Q: The target is a PadR N-terminal domain-containing transcription regulator from the Bacillus cereus group, with this sequence: MYSEMLKGILEGCILHILAKEETYGYELKSKLDSFGFLFVSKNSIYPVLLRLQKEGLIVGQMKKSLASGPDRKYYQLTQKGLERLKVFYNDWSLVSGAVNCLINDVRSVKVKQ

The starting binder is a nanobody with this sequence: QWQLVESGGGLVQAGGSLRLSCTASGFTFRDAHMGWYRQTAGNEREWVAFISSGGATDYADSVKGRFTISRDNAKNTVYLQMNSLKPEDTAVYYCAAYIFGEDDGGILKDYWGQGTPVTVSS

Structure prediction before any mutation:
Amino acid sequence: MYSEMLKGILEGCILHILAKEETYGYELKSKLDSFGFLFVSKNSIYPVLLRLQKEGLIVGQMKKSLASGPDRKYYQLTQKGLERLKVFYNDWSLVSGAVNCLINDVRSVKVKQ
Amino acid sequence: QWQLVESGGGLVQAGGSLRLSCTASGFTFRDAHMGWYRQTAGNEREWVAFISSGGATDYADSVKGRFTISRDNAKNTVYLQMNSLKPEDTAVYYCAAYIFGEDDGGILKDYWGQGTPVTVSS
Repeated sequence: MYSEMLKGILEGCILHILAKEETYGYELKSKLDSFGFLFVSKNSIYPVLLRLQKEGLIVGQMKKSLASGPDRKYYQLTQKGLERLKVFYNDWSLVSGAVNCLINDVRSVKVKQ
Repeated sequence: QWQLVESGGGLVQAGGSLRLSCTASGFTFRDAHMGWYRQTAGNEREWVAFISSGGATDYADSVKGRFTISRDNAKNTVYLQMNSLKPEDTAVYYCAAYIFGEDDGGILKDYWGQGTPVTVSS
């Protein structure tokens, strides 16, 4: 159940993180872990990154480390990715609001006085 | 309090060039994604160019190869260099900023300038 629910939202969560700052795949996984996205594996993240890049929502660029570390592929948001992120914010607000109202036996906010 | 101020619009003959500027204040410019849009009377606003906070650029097909977006983070300014202008480029040009606001629960919000008119005569 948790992993199936996560499949539907992982794209938007990744776009949100990349809108705040560019980062690379390993750090992206680390950031998701720190927010409590449990059971997010490399097998879940890298296919999503590949699809996002193929769809033109993000771009990747190899960058040299300023310290003595490996070169990494950093991802940045594109205009199309930014538009998709705004759709995600709206969709998440609608879905999460409806689910929370249902669980609490409350009609939509504009009905309740 | 945030502000976006466009400048550099005007009248130019077809084939000519203009450089638009948009100066920002009231937010951390280096963190903003920036864009240019244009609008003709009676039509929807059309995307023209985009530059991410990290400097990645993209363009609408209608302007690709003729227009160049750039940014100067030290001056809090985004630019649109418009070359080889055509009468169909006539529009009001808007600067947009996309940045996370602290007051909005951490989602990305868009902010708009008042626009600068560009007229390209044949």

Where do they meet?

A: The site is mostly helical, with a strand and loops alongside. Numbering runs sequentially along each chain, without an antibody scheme. The binder's CDR1 meets target A19 and L82, its framework meets Q79, and CDR2 lies over Q76, T78, Q79 and L82. CDR3 reaches target H16, A19, K20, L82, K86 and Y89. All structures and binding outcomes here are computed estimates, and none has been measured.

Q: The first step combines F50Q, L108I and D110W. Is that predicted to be a stronger binder than the start, or a weaker one?

A: A far weaker one, with no reliable pose. Binder F50 originally rests against target T78, Q79 and L82, binder L108 against target L82, and binder D110 forms a salt bridge with target K86. Packing and charge change together, so the cause is unclear. The start remains the reference, meaning the best design so far.

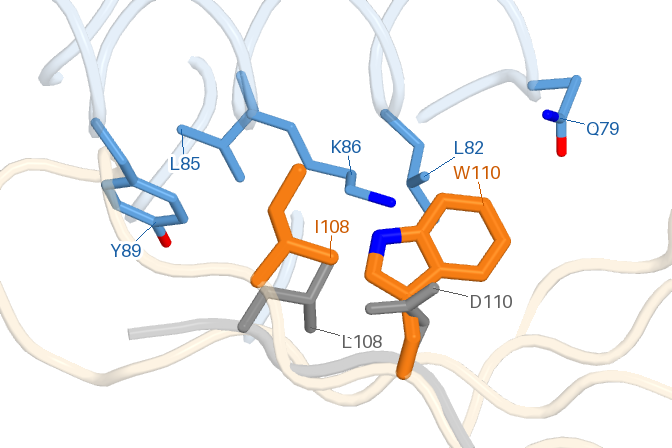
L108I and D110W are laid onto the earlier pose near target L82, K86 and Y89, with old side chains gray, new ones orange and target residues blue. Here and below, any dashes link polar atoms that lie close in one sampled model; only those that persist from model to model count as bonds in the text.

Q: What's the likely effect of I107V?

A: Likely no real change. This CDR3 residue leans on target Y89 as either isoleucine or the shorter valine, so the extra carbon seems dispensable. The reference keeps I107.

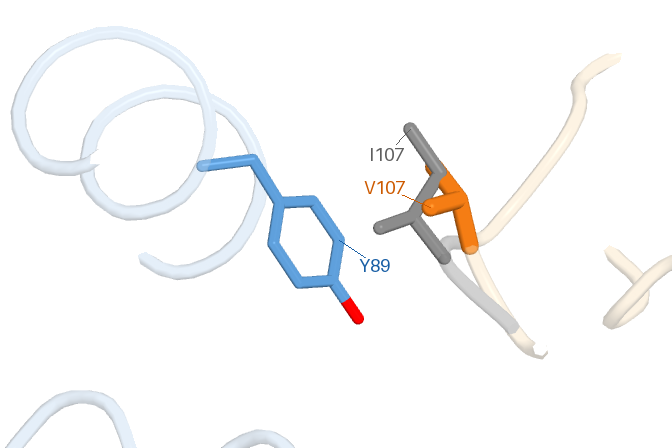
I107V is shown beside target Y89.

Q: Would you label F100P, G106I and I107V together beneficial, detrimental or neutral?

A: Strongly detrimental in the prediction, with no dependable placement. In the reference, binder F100 covers target H16, A19 and K20, while binder G106 grazes target H16 and Y89. Since I107V is tolerated alone, suspicion falls on the other changes. Proline removes an aromatic surface, and both it and the loss of glycine could restrict the shape of CDR3.

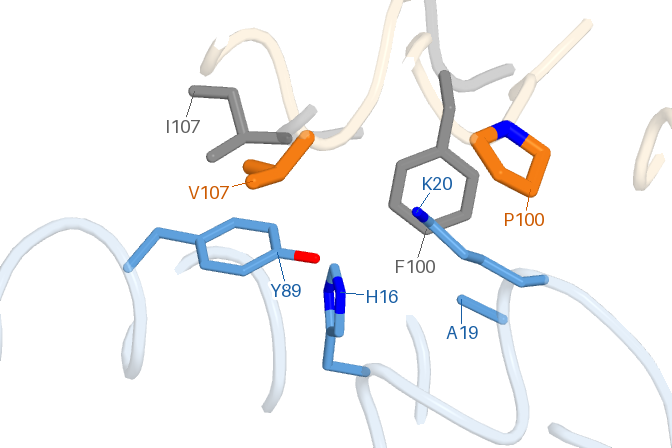
F100P and I107V are shown with target H16, A19, K20 and Y89.

Q: Is F50R predicted to strengthen or weaken binding?

A: To weaken it greatly. The CDR2 phenyl ring lies across target T78, Q79 and L82, and with arginine no convincing pose emerges. A flexible, charged chain probably cannot replace that flat, nonpolar surface.

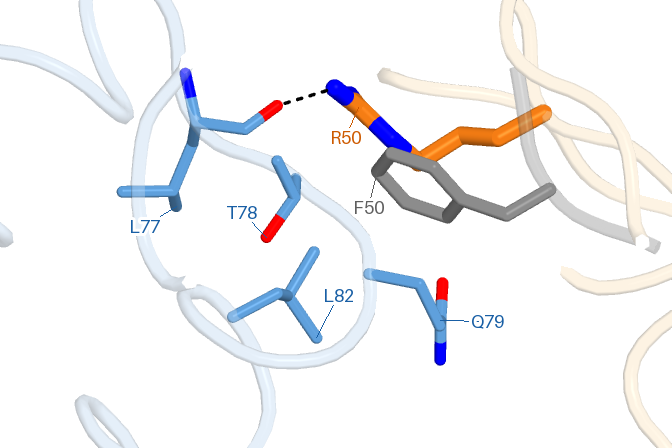
F50R is shown with target L77, T78, Q79 and L82.

Q: What's the binding outcome of S52Y?

A: A large predicted reduction. The small CDR2 serine hydrogen-bonds to target Q76, whereas the tyrosine variant cannot be placed with confidence. There may be too little room for a ring here.

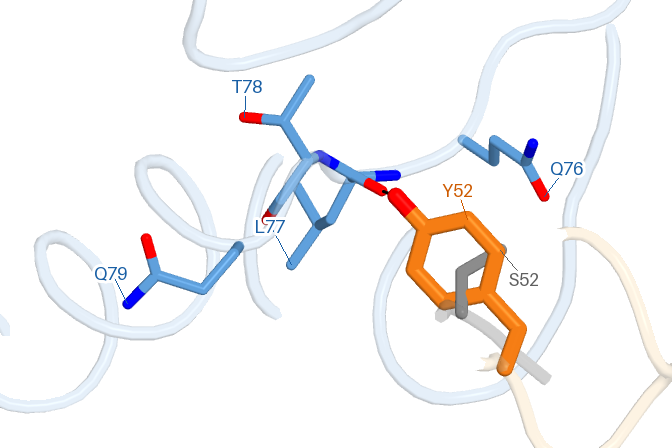
S52Y is shown with target Q76 through Q79.

Q: Does the D58N variant bind more tightly than the reference?

A: Yes, it is predicted to. Aspartate at this CDR2 position has no steady contact, while asparagine brushes target T78 and Q79. So light a touch hardly explains the gain, though removing a charge and adding a hydrogen-bond donor may suit these neutral polar neighbours. D58N enters the reference.

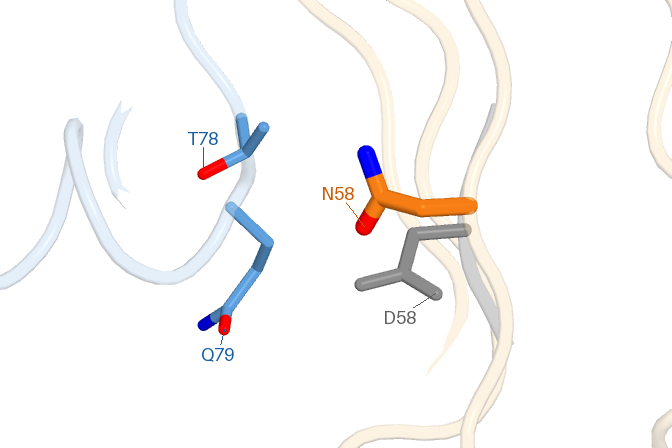
D58N is shown beside target T78 and Q79.

Q: Do F50T and Y98I together make a stronger binder or a weaker one?

A: A much weaker one is expected, and its pose is uncertain. Binder F50 sits on target T78, Q79 and L82, and binder Y98 in CDR3 also meets L82. Replacing both rings with short branched chains probably leaves that leucine poorly covered.

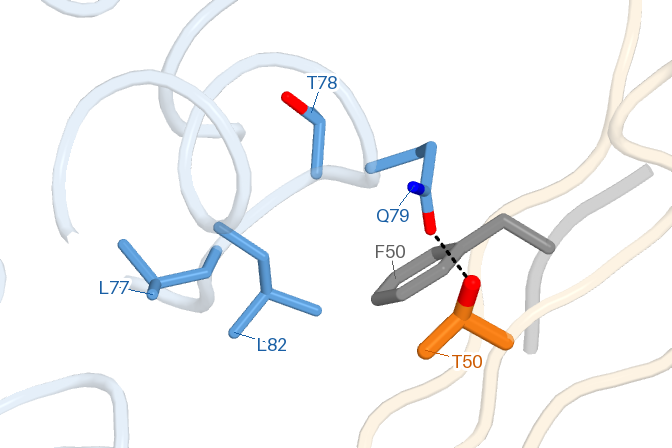
F50T is shown with target L77, T78, Q79 and L82.

Q: What effect is likely from G54M with I107L?

A: Likely little change. In CDR2, glycine only skims target Q76, while methionine lies against target E21, E22 and Q76. Binder residue 107 loses its hold on target Y89, and binder L108 gains contact with target K86. The added contacts bring no net benefit, and neither change is kept.

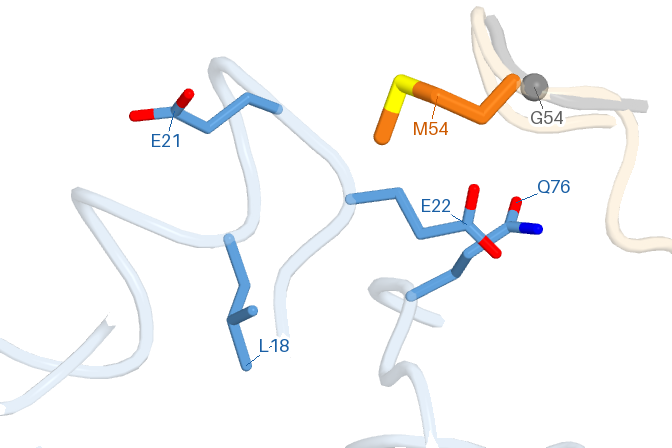
G54M is shown with target L18, E21, E22 and Q76.

Q: And I107L alone: beneficial, detrimental or neutral?

A: Neutral, as modelled, so the reference stands. Leucine again gives up isoleucine's contact with target Y89, which suggests that this contact matters little. It also implies that G54M has no substantial loss to offset in the previous step.

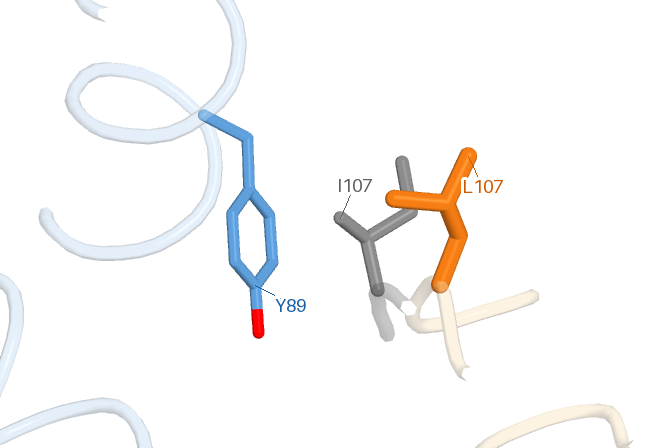
I107L is shown beside target Y89.

Q: Should S52A with G55H strengthen or weaken binding?

A: The pair is predicted to strengthen it. Alanine gives up serine's hydrogen bond to target Q76 and only lightly touches Q76 and L77. Binder residue 55, previously just grazing Q76, now bonds to it through its backbone, as does binder G54. Binder H33 loses contact with target L82. CDR2 may settle better against the strand, though neither change can be credited alone. Both join the reference.

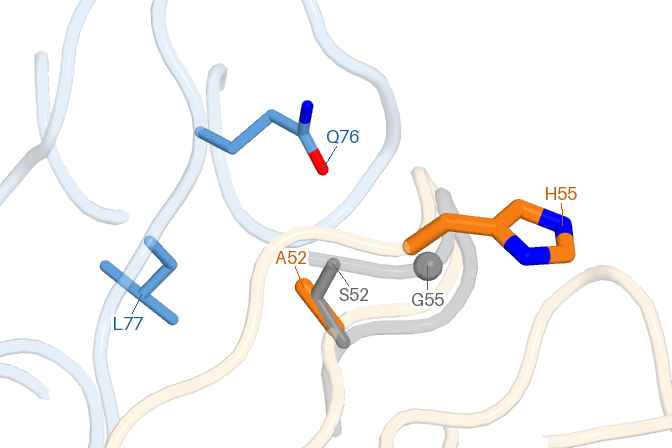
S52A and G55H are shown with target Q76 and L77.

Q: What happens to binding with G54R, N58S and Y98H?

A: A predicted reduction. In the current reference, binder N58 rests on target T78 and hydrogen-bonds to the backbone of Q79, but serine scarcely reaches either. Binder R54 keeps its backbone bond and adds packing against target E22 and Q76. Binder H98 retains target L82 but loses K86, which binder L108 picks up. Also lost are binder H55's bond to target Q76 and the contacts of binder F50 and I107 with target L82 and Y89, respectively. Shortening residue 58 is one plausible cause among several.

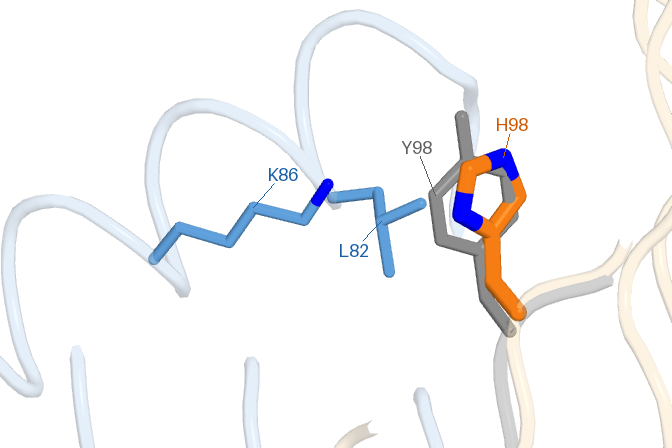
Y98H is shown with target L82 and K86.

Q: Do A52T, N58S and Y98H give tighter binding than the reference?

A: No, the computed binding is far looser, with no trustworthy pose. The changes at binder 58 and 98 again put contacts with target T78, Q79 and K86 at risk. Branched threonine may also crowd target Q76 and L77, which alanine just touches, but its effect is not isolated.

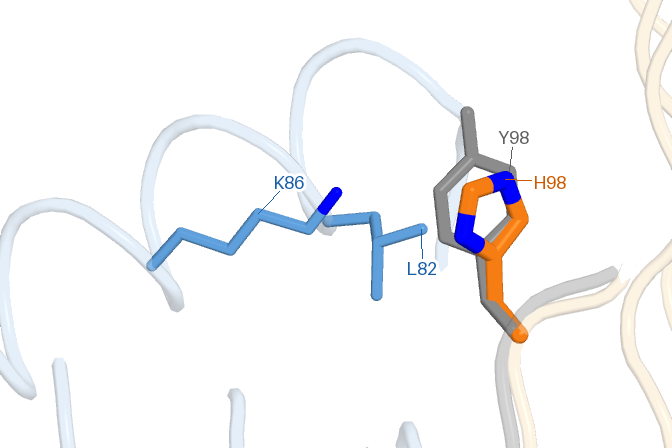
Y98H is drawn beside target L82 and K86.

Q: Which better describes the F50L variant, stronger or weaker?

A: Far weaker, by prediction. No clear pose replaces the ring's packing on target T78, Q79 and L82. Leucine is also hydrophobic, so phenylalanine's size and flat shape appear to matter.

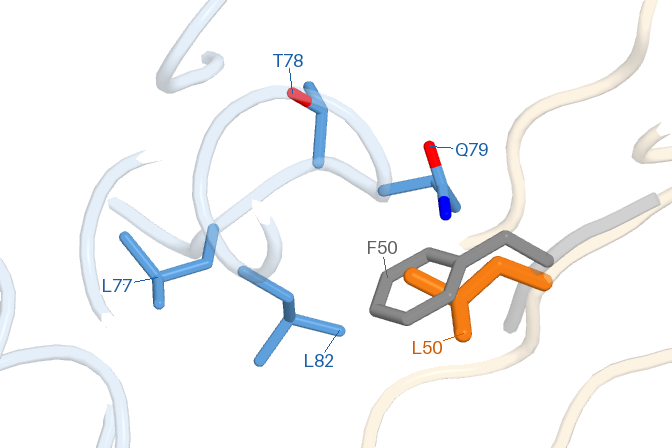
F50L is shown with target L77, T78, Q79 and L82.

Q: What's the likely effect of G54R, I99A and D110T?

A: Likely a loss in binding. In CDR3, binder D110's salt bridge to target K86 becomes a hydrogen bond from threonine, and residue 99 has no steady target contact either way. Binder R54 lies against target E22 and Q76, but the backbone bonds from binder 54 and 55 to Q76 disappear. Binder H33 regains target L82, and binder L108's backbone bonds to target Y89. Losing the charge pair may contribute, though I99A could also act indirectly.

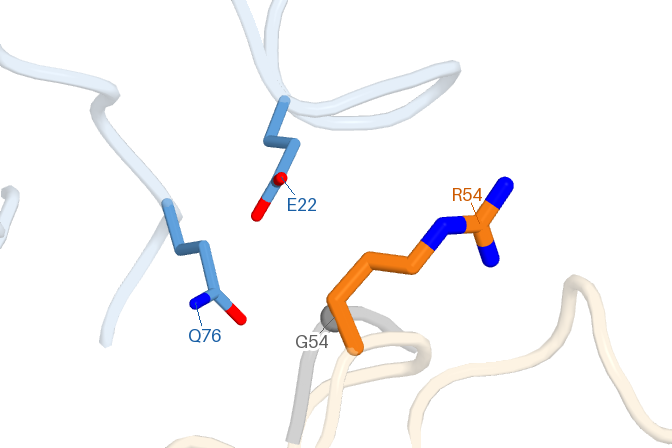
G54R is shown with target E22 and Q76.

Q: Which label fits G54R, H55G and Y98H: beneficial, detrimental or neutral?

A: Beneficial, as predicted, and this becomes the reference. Binder R54 trades a backbone bond for packing against target E22 and Q76, putting a positive side chain near an acidic one. The restored binder G55 keeps the backbone bond to Q76, so that bond needs no histidine. Binder H98 holds target L82 while binder L108 takes over target K86. Binder F50 and I107 lose target L82 and Y89, respectively.

The weaker G54R, N58S and Y98H variant differs from this one only at 55 and 58. That points to glycine at 55, asparagine at 58, or both as important in this setting.

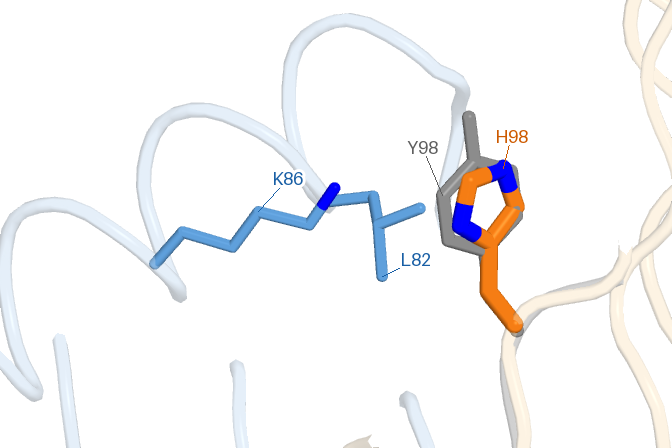
Y98H is shown next to target L82 and K86.

Q: Are F50R, A56S and L108H predicted to strengthen or weaken binding?

A: To weaken it sharply, leaving the pose unresolved. In the reference, binder F50 covers target T78 and Q79, binder A56 nestles against target Q76 with a backbone bond, and binder L108 meets target K86 and Y89. All become more polar. F50R is damaging alone in an earlier design, so this says little about the other changes.

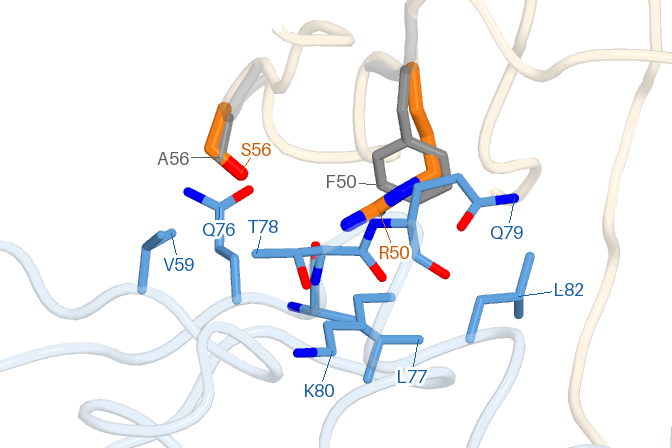
F50R and A56S are laid onto the earlier pose near target V59, Q76, T78, Q79 and L82.

Q: What's the binding outcome of A52G?

A: A modelled reduction. Alanine's light touch on target Q76 and L77 vanishes, along with binder G55's backbone bond to Q76. The methyl group may fill a small space or steady CDR2.

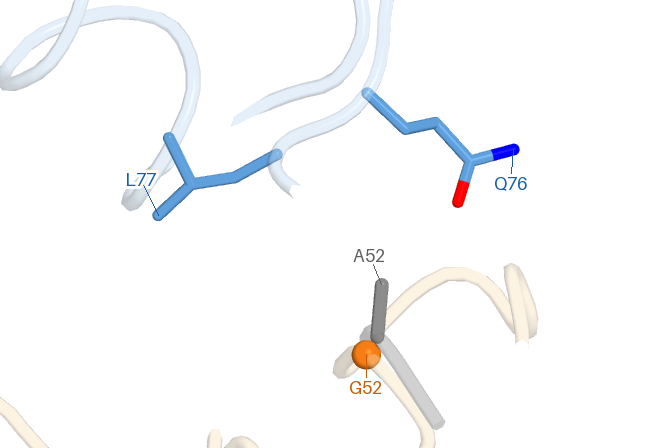
A52G is shown with target Q76 and L77.

Q: Does the H33I variant bind more tightly than the reference?

A: No, it is predicted to bind much less tightly. Isoleucine in CDR1 still touches target A19 but cannot make histidine's hydrogen bond to its backbone. The pose shifts: binder W47 replaces Y37 in bonding to target Q79, and binder F50 gains target L77. Binder R54 leaves target E22 and Q76 for a backbone-to-backbone bond with target K20. The histidine's bond probably helps to position the whole nanobody.

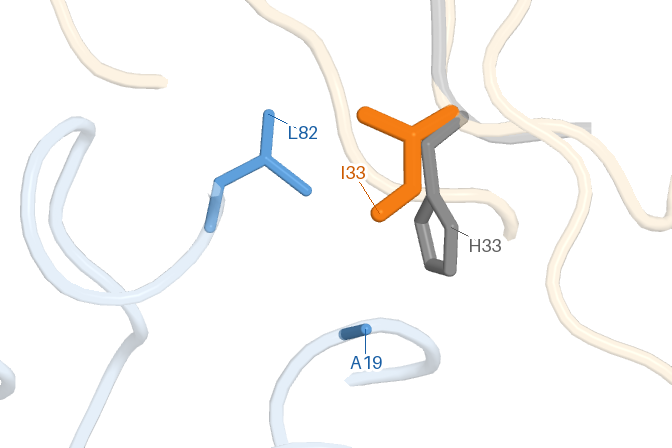
H33I is shown with target A19 and L82, with the old binder laid onto the new pose.

Q: Which design is best overall?

A: The one carrying S52A, G54R, D58N and Y98H relative to the start: QWQLVESGGGLVQAGGSLRLSCTASGFTFRDAHMGWYRQTAGNEREWVAFIASRGATNYADSVKGRFTISRDNAKNTVYLQMNSLKPEDTAVYYCAAHIFGEDDGGILKDYWGQGTPVTVSS

It is predicted to bind far better than the start, with moderate confidence in the modelled interface.

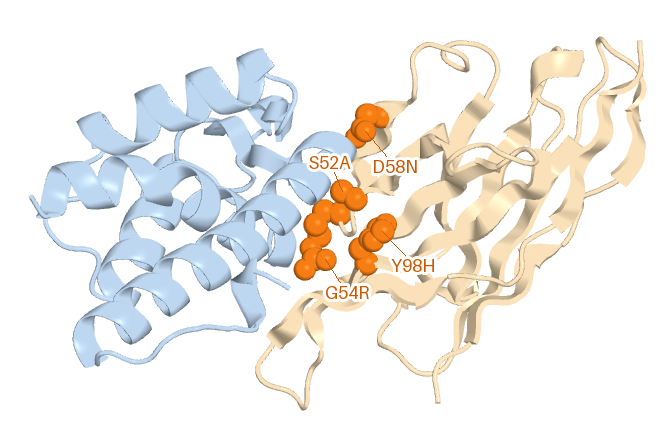
The final complex is shown with the target pale blue, the binder pale orange and the side chains that differ from the start as orange spheres.

Q: So what does this target want from a binder?

A: The predictions favor phenylalanine at binder 50 over target T78 and Q79, a neutral asparagine at 58 beside it, and histidine at 33 bonding to the backbone of target A19. Single changes support each of these. Near target Q76, they favor a small side chain at binder 52, with alanine preferred to glycine, and a CDR2 backbone placed to form hydrogen bonds.

The evidence is less direct for keeping aromatic binder F100 against target H16, A19 and K20, nonpolar binder L108 against target K86 and Y89, and acidic binder D110 paired with K86, since these change only in combinations. Binder R54 and H98 likewise fit without individual credit. Framework Y37 and W47 meet target Q79 but are never varied, and binder 107 tolerates valine or leucine.

The predictions argue against replacing the ring at 50, even with leucine, adding bulk at 52, or removing the hydrogen-bonding side chain at 33.